# A minibinder against a Salinispora arenicola methyltransferase

Target sequence: MAGAVLDVYDFSGFGTVVDVGGGHGMLVRSILRANPGVRGTVYDLPHVVATVRDEVAASDLADRCQVVGGDFFVEVPEGGDAYVLKSVIHDWNDERSLTILRNVHRVMPADGRLLIVEPVVLPTRSLSPRPI

Starting binder sequence: QLRLRVRIFVYPPPEDEELWALLVLLASQLSLFEEARERVERPEFREEYEEIRERFERILRNPGAEVPPEELEELRERIRRFARRVRRSR

Predicted starting complex, target first:
């Protein structure tokens, strides 16, 4: 998953990447390992990130990766110039998805970017990959 | 045989929070139907999908205040109705 993301997008131009609903932070931690000049934030519910905090603190990313607990239906942390939603929007109804997106918009700087990351499983005959 | 691929959609923030949020949501919903488009065999479903997609793409090319919120809500409701029709026809 993370390798596939890094194959199609260059994160080296961002200062701070915030992984909103990032779980154990596997994506943003991989982004940071591939891009030494980039800082990252893993953001998820407090109980989800409790173990991630120890893992990051014990890792080579401790100086560049923050772990923040919160509820993205309430707020999203400030300070990113890239915000990533990987497999988040599909989990919620329209109204809840809009709440998440509004919260991201409220903290994005004018030159920031939201990245929606969608994994796609493609059989050889049934689907063709087509970006919007 | 299955292949894992990744699509990444990148959105700058227009000034209008509600417009931006709705456009991002609609893009995500249309991306799901794009993957299913080749399996939709009934001509009326294909025609409806393409009308919705063309309308959405025009909005994306000209984001901001020039699109009244009522038109975006109508488009959202049209997409929701279309999705229900496709599910019921399976």
């Amino acid at each position: 998953m993370a390798g596939a993301v890094l194959d199609v997008y260059d994160f080296s131009g961002f200062g701070t990447v915030v992984d909103v609903g990032g779980g154990h932070g596997m994506l943003v931690r991989s982004i940071l390992r591939a891009n030494p000049g980039v800082r990252g934030t893993v953001y998820d519910l407090p109980h989800v990130v409790a173990t991630v905090r120890d893992e990051v603190a014990a890792s080579d990313l401790a100086d560049r990766c923050q772990v923040v607990g919160g509820d993205f239906f309430v707020e999203v942390p400030e300070g990113g110039d890239a915000y990533v939603l990987k497999s988040v929007i599909h989990d919620w109804n329209d109204e809840r998805s809009l709440t998440i997106l509004r919260n991201v918009h409220r903290v994005m700087p004018a030159d920031g970017r939201l990245l929606i990351v969608e994994p796609v499983v493609l059989p050889t005959r049934s689907l063709s990959p087509r970006p919007i | 045989q299955l292949r894992l691929r990744v699509r990444i959609f990148v959105y700058p923030p227009p000034e209008d929070e509600e417009l931006w949020a709705l456009l991002v949501l609609l893009a995500s919903q249309l991306s799901l139907f794009e993957e299913a488009r080749e399996r939709v065999e009934r001509p009326e479903f294909r025609e409806e999908y393409e009308e919705i997609r063309e309308r959405f793409e025009r909005i994306l090319r000209n984001p901001g205040a020039e699109v009244p919120p009522e038109e975006l809500e109508e488009l959202r409701e049209r997409i929701r109705r279309f999705a229900r029709r496709v599910r019921r026809s399976r």

The target is a methyltransferase from Salinispora arenicola, possibly a single domain of it. The site comprises a strand running from R113 to L122, a helical surface from H90 to R106, and residues near the N-terminus. The 90-residue binder pairs its own strand with the target's and lays the first of its three helices alongside. All structures and binding outcomes here are computed, and none is measured.

Replacements are always in the binder. Each mutant is made from the current lead, initially the starting design, and compared with it.

## The helix face and the paired strand

L25→H replaces a leucine that packs against target D94 and L98. Association is predicted to be disfavored relative to the current lead. The mutant has no reliable docked structure, perhaps because a polar ring is a poor partner for target L98.

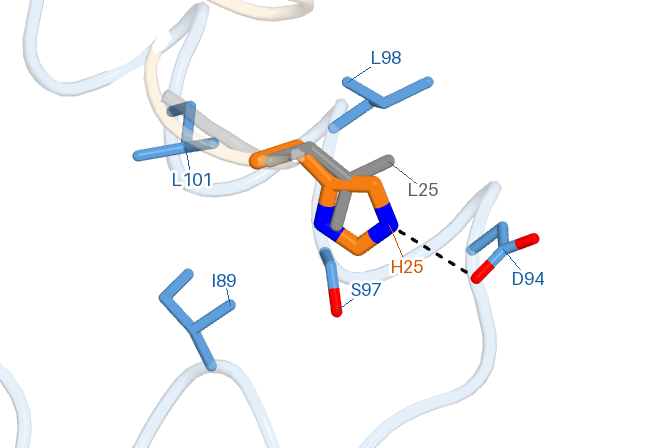
L25→H beside target D94, L98 and L101, with the old side chain gray, the new one orange and target residues blue. These views use one predicted model apiece and draw its polar contacts as dashes; the text counts only contacts that most of the models share.

In L4→W/W20→I/R76→Y, the original L4 touches target M1 and P119, W20 lies against target L101, H105, M108 and L114, and R76 forms a salt bridge with target D94. Predicted affinity falls sharply. No dependable complex emerges. Losing the broad tryptophan ring is a plausible cause, but so are the lost charge and the added bulk at position 4.

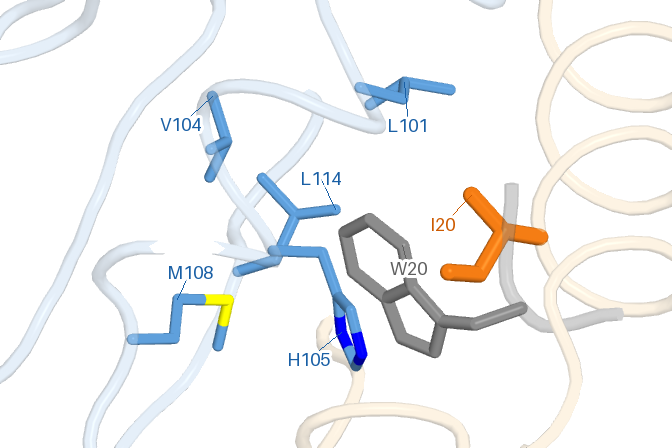
W20→I near target L101, H105, M108 and L114.

I8→V/L32→R alters a strand residue resting on target V5, V8, L115 and V117, and a helix residue resting on target H90. The computed change in binding is an increase. Binder V8 fits against target Y9, L115 and V117, while R32 keeps the packing on H90 and adds a hydrogen bond to it. Arginine may suit this spot because it combines a long aliphatic stem with a polar tip. Both replacements enter the current lead.

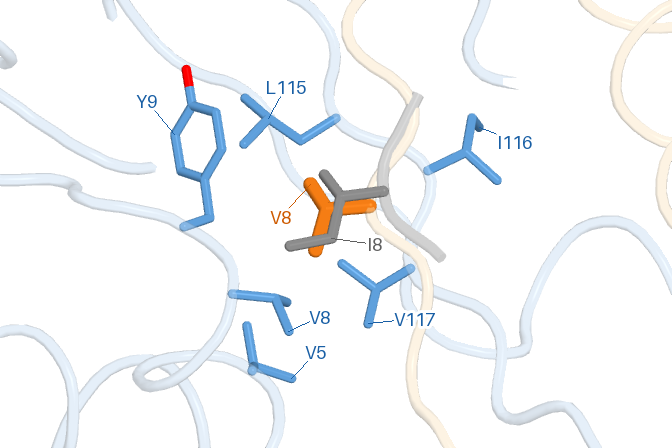
I8→V among target V5, V8, Y9, L115 and V117.

## Helix 1 and its neighbors

E17→W/L22→I/Y49→D removes a glutamate that packs on target R102, H105 and R106 and pairs its charge with R106. Binder L22 touches target L98, and Y49 has no stable contact. The model strongly disfavors association relative to the current lead. W17 lies on target L98, R102 and H105, but the R106 salt bridge disappears, as does that between binder E18 and target R102, and I22 loses L98. This arginine-rich patch probably prefers acids, although the other replacements may share the blame.

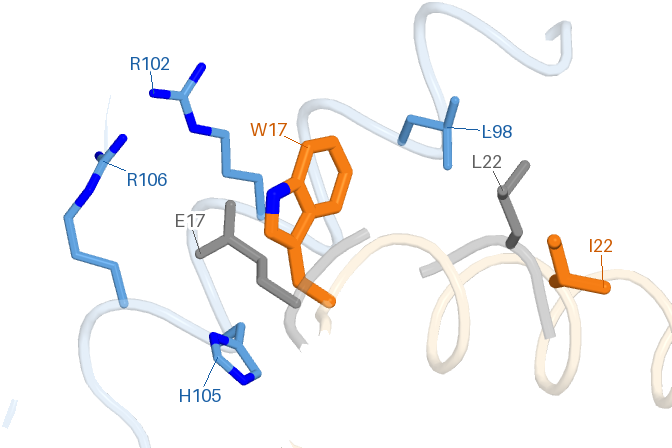
E17→W and L22→I near target L98, R102, H105 and R106.

L30→R changes a helix 1 residue with no steady target contact. Predicted affinity decreases. R30 finds no partner either, while binder Q1 loses a hydrogen bond to target T124 and R32 loses its packing on H90. The effect seems indirect, possibly through repulsion from nearby target R130.

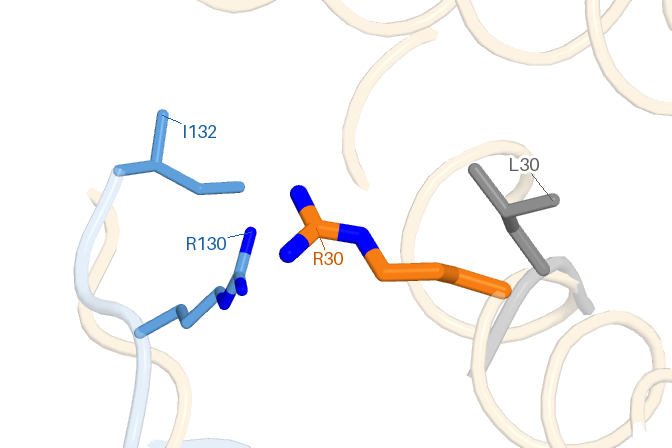
L30→R with target R130 and I132.

In V24→A/E34→A/F56→D, only the valine has consistent target contacts, with L101, L114 and I116. The computed change in binding is a large decrease. The mutant cannot be placed on the target with confidence. Alanine may leave a hydrophobic patch underfilled, or aspartate in place of phenylalanine may destabilize the binder's fold.

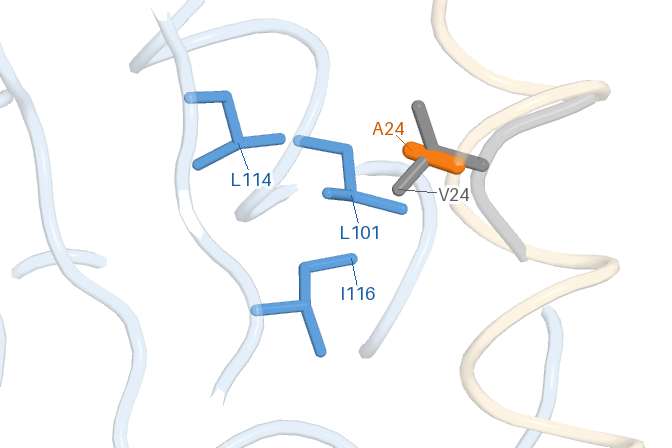
V24→A facing target L101, L114 and I116.

L60→F enlarges a helix 2 residue that makes no lasting contact with the target. Predicted association is about on par with the current lead. F60 also stays clear, which probably explains the tolerance, and the replacement is not kept.

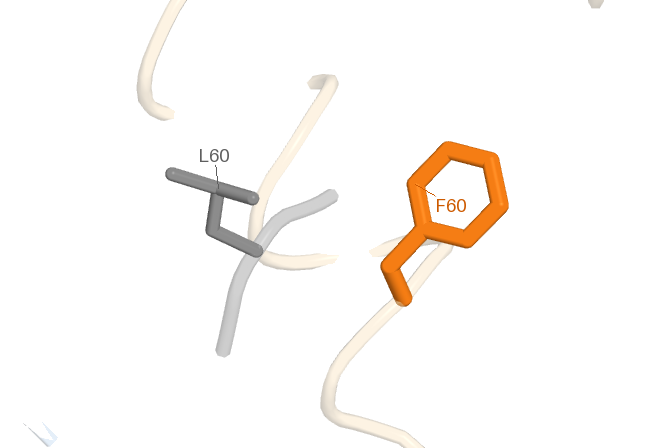
L60→F, with the old binder overlaid on the new pose and no target residue close enough to draw.

R53→W changes another helix 2 residue without a regular partner. Modelled affinity roughly matches the current lead. W53 reaches target R130, but this peripheral contact appears to add little, and the lead stays as it is.

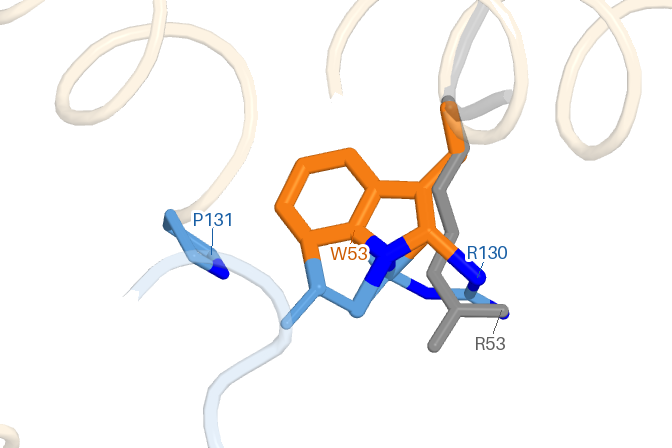
R53→W beside target R130 and P131.

## Around the target's strand, H90 and D94

In Y11→R/E35→N/R80→D, the original Y11 forms a backbone hydrogen bond with target L114 and packs on L114 and I116. Binder E35 touches target V120, and R80 forms a salt bridge with target D94. The computation shows essentially no change in binding. The binder shifts: R11 hydrogen-bonds to the backbone of target H105, M108 and G112, N35 bonds to that of P119 and V121, and D80 has no steady partner. Gains and losses may cancel, and the mutant is not carried forward.

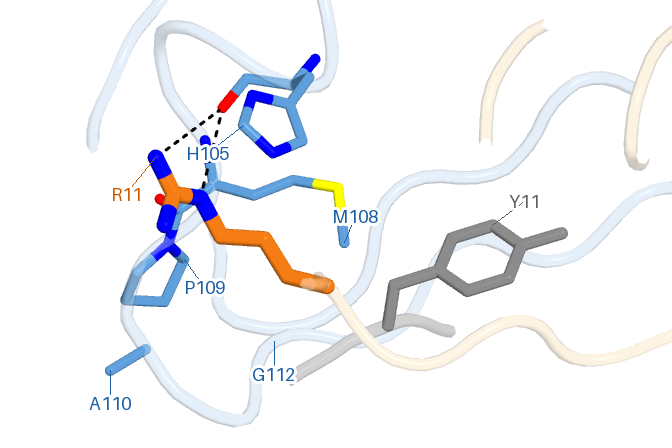
Y11→R near target H105, M108, P109 and G112, with the old binder overlaid on the new pose.

R32→L/E34→G/F56→M removes the arginine that packs on and hydrogen-bonds to target H90, along with two residues lacking steady contacts. Association is predicted to be less favorable than for the current lead. L32 touches target H90 and E118 but cannot form the hydrogen bond. Glycine could also weaken the helix, so the cause is ambiguous.

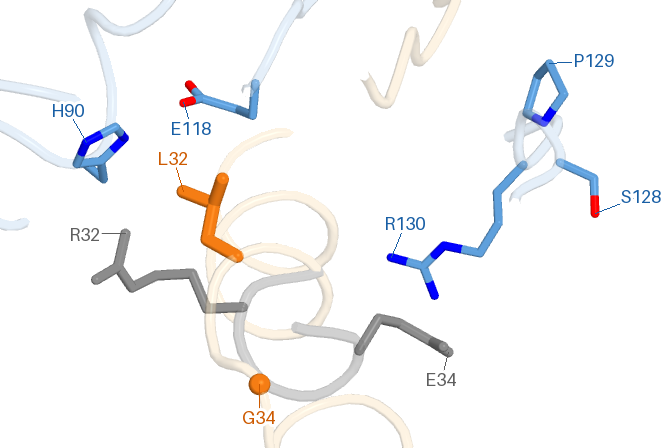
R32→L and E34→G with target H90, E118 and R130.

R32→L alone takes away the same partner of target H90. Predicted affinity decreases. Leucine still packs on the histidine, so the arginine's polar tip probably supplies the difference. This also suggests that R32 contributes to the gain from I8→V/L32→R.

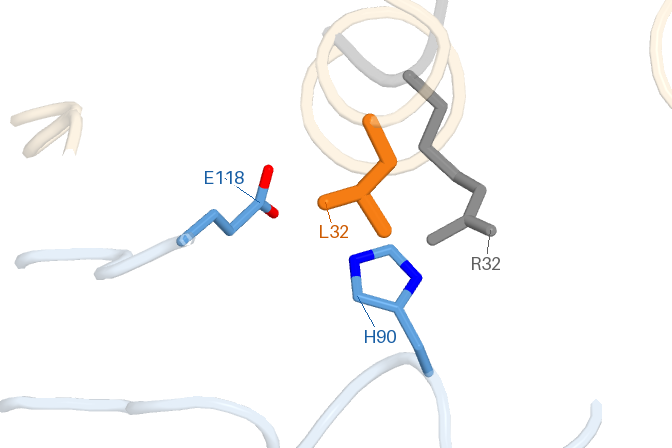
R32→L beside target H90 and E118.

L25→T puts a small hydroxyl-bearing residue in place of the leucine on target D94 and L98. Computed binding decreases steeply. As with histidine, no trustworthy complex results. The two replacements differ in size but are both more polar than leucine, suggesting that this position needs a well-fitting hydrophobic side chain.

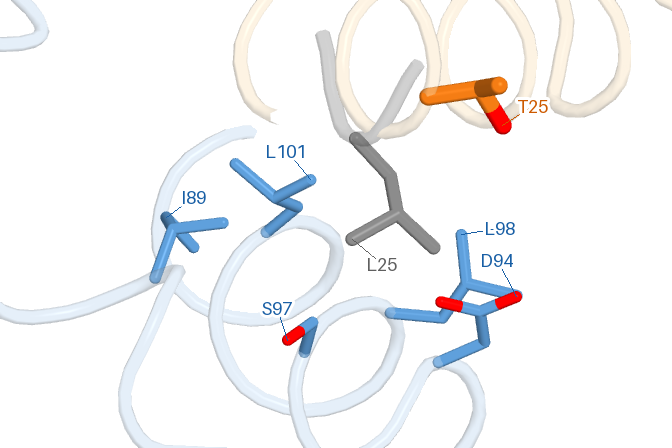
L25→T near target D94, S97, L98 and L101.

## The binder's strand and flanking loops

F9→E/Y11→T/E35→N replaces two aromatic residues whose backbones pair with target I116 and L114, respectively. Y11 also packs on both, and E35 touches target V120. Predicted association is favored over the current lead. E9 hydrogen-bonds to target Y9 and forms a salt bridge with R113, T11 packs on R113, and N35 bonds to the backbone of target P119 and V121. These polar contacts may explain the gain, though no replacement is isolated and E35→N also occurs in a neutral mutant. All three join the lead.

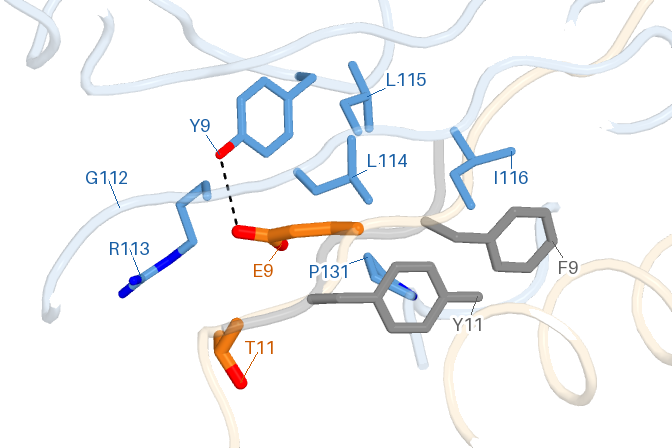
F9→E and Y11→T with target Y9, R113, L114 and I116.

P14→T changes a loop proline that only grazes target H105 in the current lead. Modelled affinity increases. The backbone of T14 hydrogen-bonds to H105, and strand contacts with target L115, V117 and V120 return. Removing the proline ring may let the loop and strand settle more comfortably. The replacement is retained.

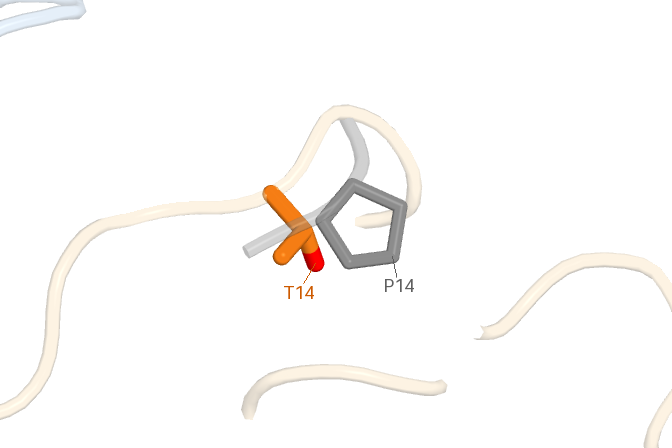
P14→T, with no target residue close enough to draw.

In L2→Y/P12→G, the leucine has no steady contact and the proline packs on target R113. Predicted binding shows little or no change. The binder moves, with Y2 on target P119, G12 pairing with the backbone of target G112, and binder R3 taking over from R5 opposite target V120. The new arrangement seems only to trade contacts, and it is not adopted.

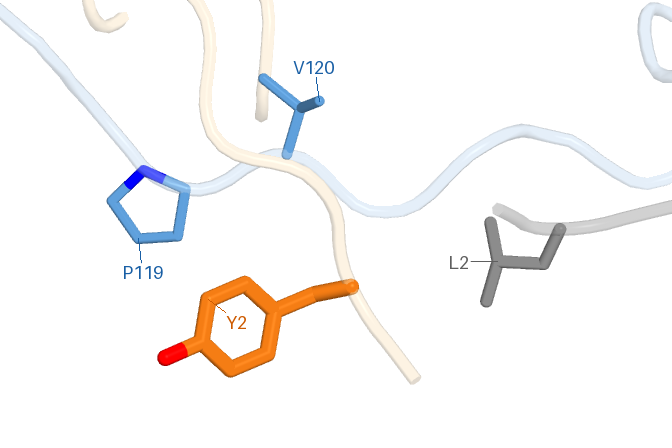
L2→Y near target P119 and V120, with the old binder overlaid on the new pose.

V10→L lengthens a side chain nestled against target Y9, R113 and L115. The model disfavors association relative to the current lead. L10 merely brushes target R113 and L114, and binder V8 and P12 lose contacts too. The compact, strand-favoring valine probably fits this space better.

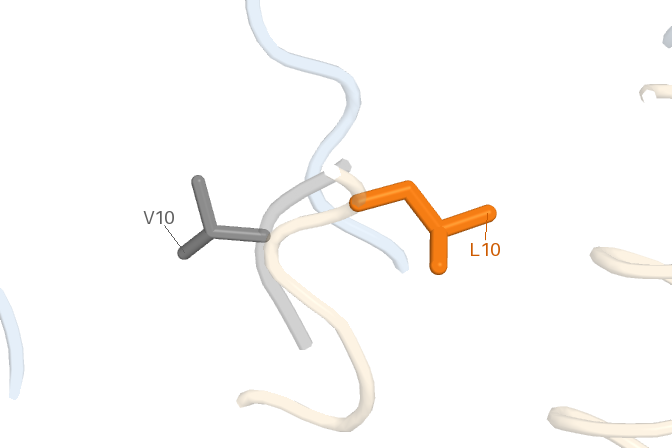
V10→L, with the old binder overlaid on the new pose and no target residue close enough to draw.

## What this target wants from a binder

The best design carries I8→V/F9→E/Y11→T/P14→T/L32→R/E35→N. It has a confidently modelled interface and is predicted to bind far better than the starting design.

Final binder sequence: QLRLRVRVEVTPPTEDEELWALLVLLASQLSRFENARERVERPEFREEYEEIRERFERILRNPGAEVPPEELEELRERIRRFARRVRRSR

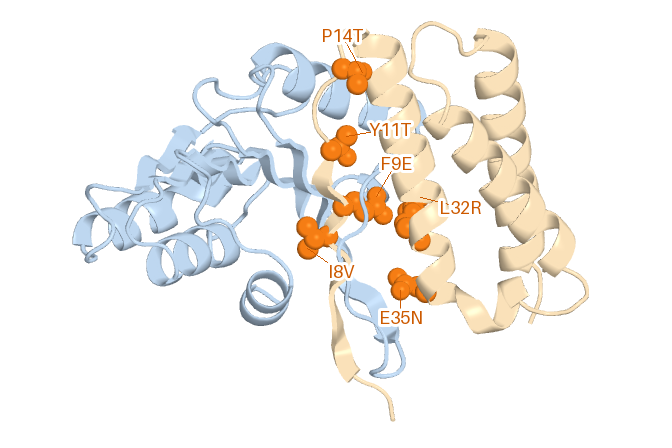
The whole final complex, with the target pale blue, the binder pale orange and side chains that differ from the start as orange spheres.

The predictions favor a strand whose positions 5, 7, 9 and 11 pair through the backbone with target V120, E118, I116 and L114. Compact hydrophobic residues at 6, 8 and 10 cover the target's N-terminal region, L115 and V117. Positions 9 and 11 need not be aromatic, although the salt bridge from E9 to target R113 is absent from the final model and may not be essential. Threonine is preferred to proline at 14.

On helix 1, the predictions favor hydrophobic W20, V24 and L25 over the target surface formed by L98, L101, M108 and L114. Polar residues surround them: binder E17 and E18 face target R106 and R102, Q29 and helix 3's R76 meet D94, R32 meets H90, and N35 reaches the backbone of P119. Single replacements support L25, R32, V10 and T14, whereas the case for the others rests on contacts and combined mutants.

The predictions argue against polar residues at 25, leucine at 10 or 32, and arginine at 30. Less certainly, they discourage shrinking W20 or V24, removing the acid at 17, and placing an acid at 49 or 56. Aromatic replacements at 53 and 60 bring no predicted gain.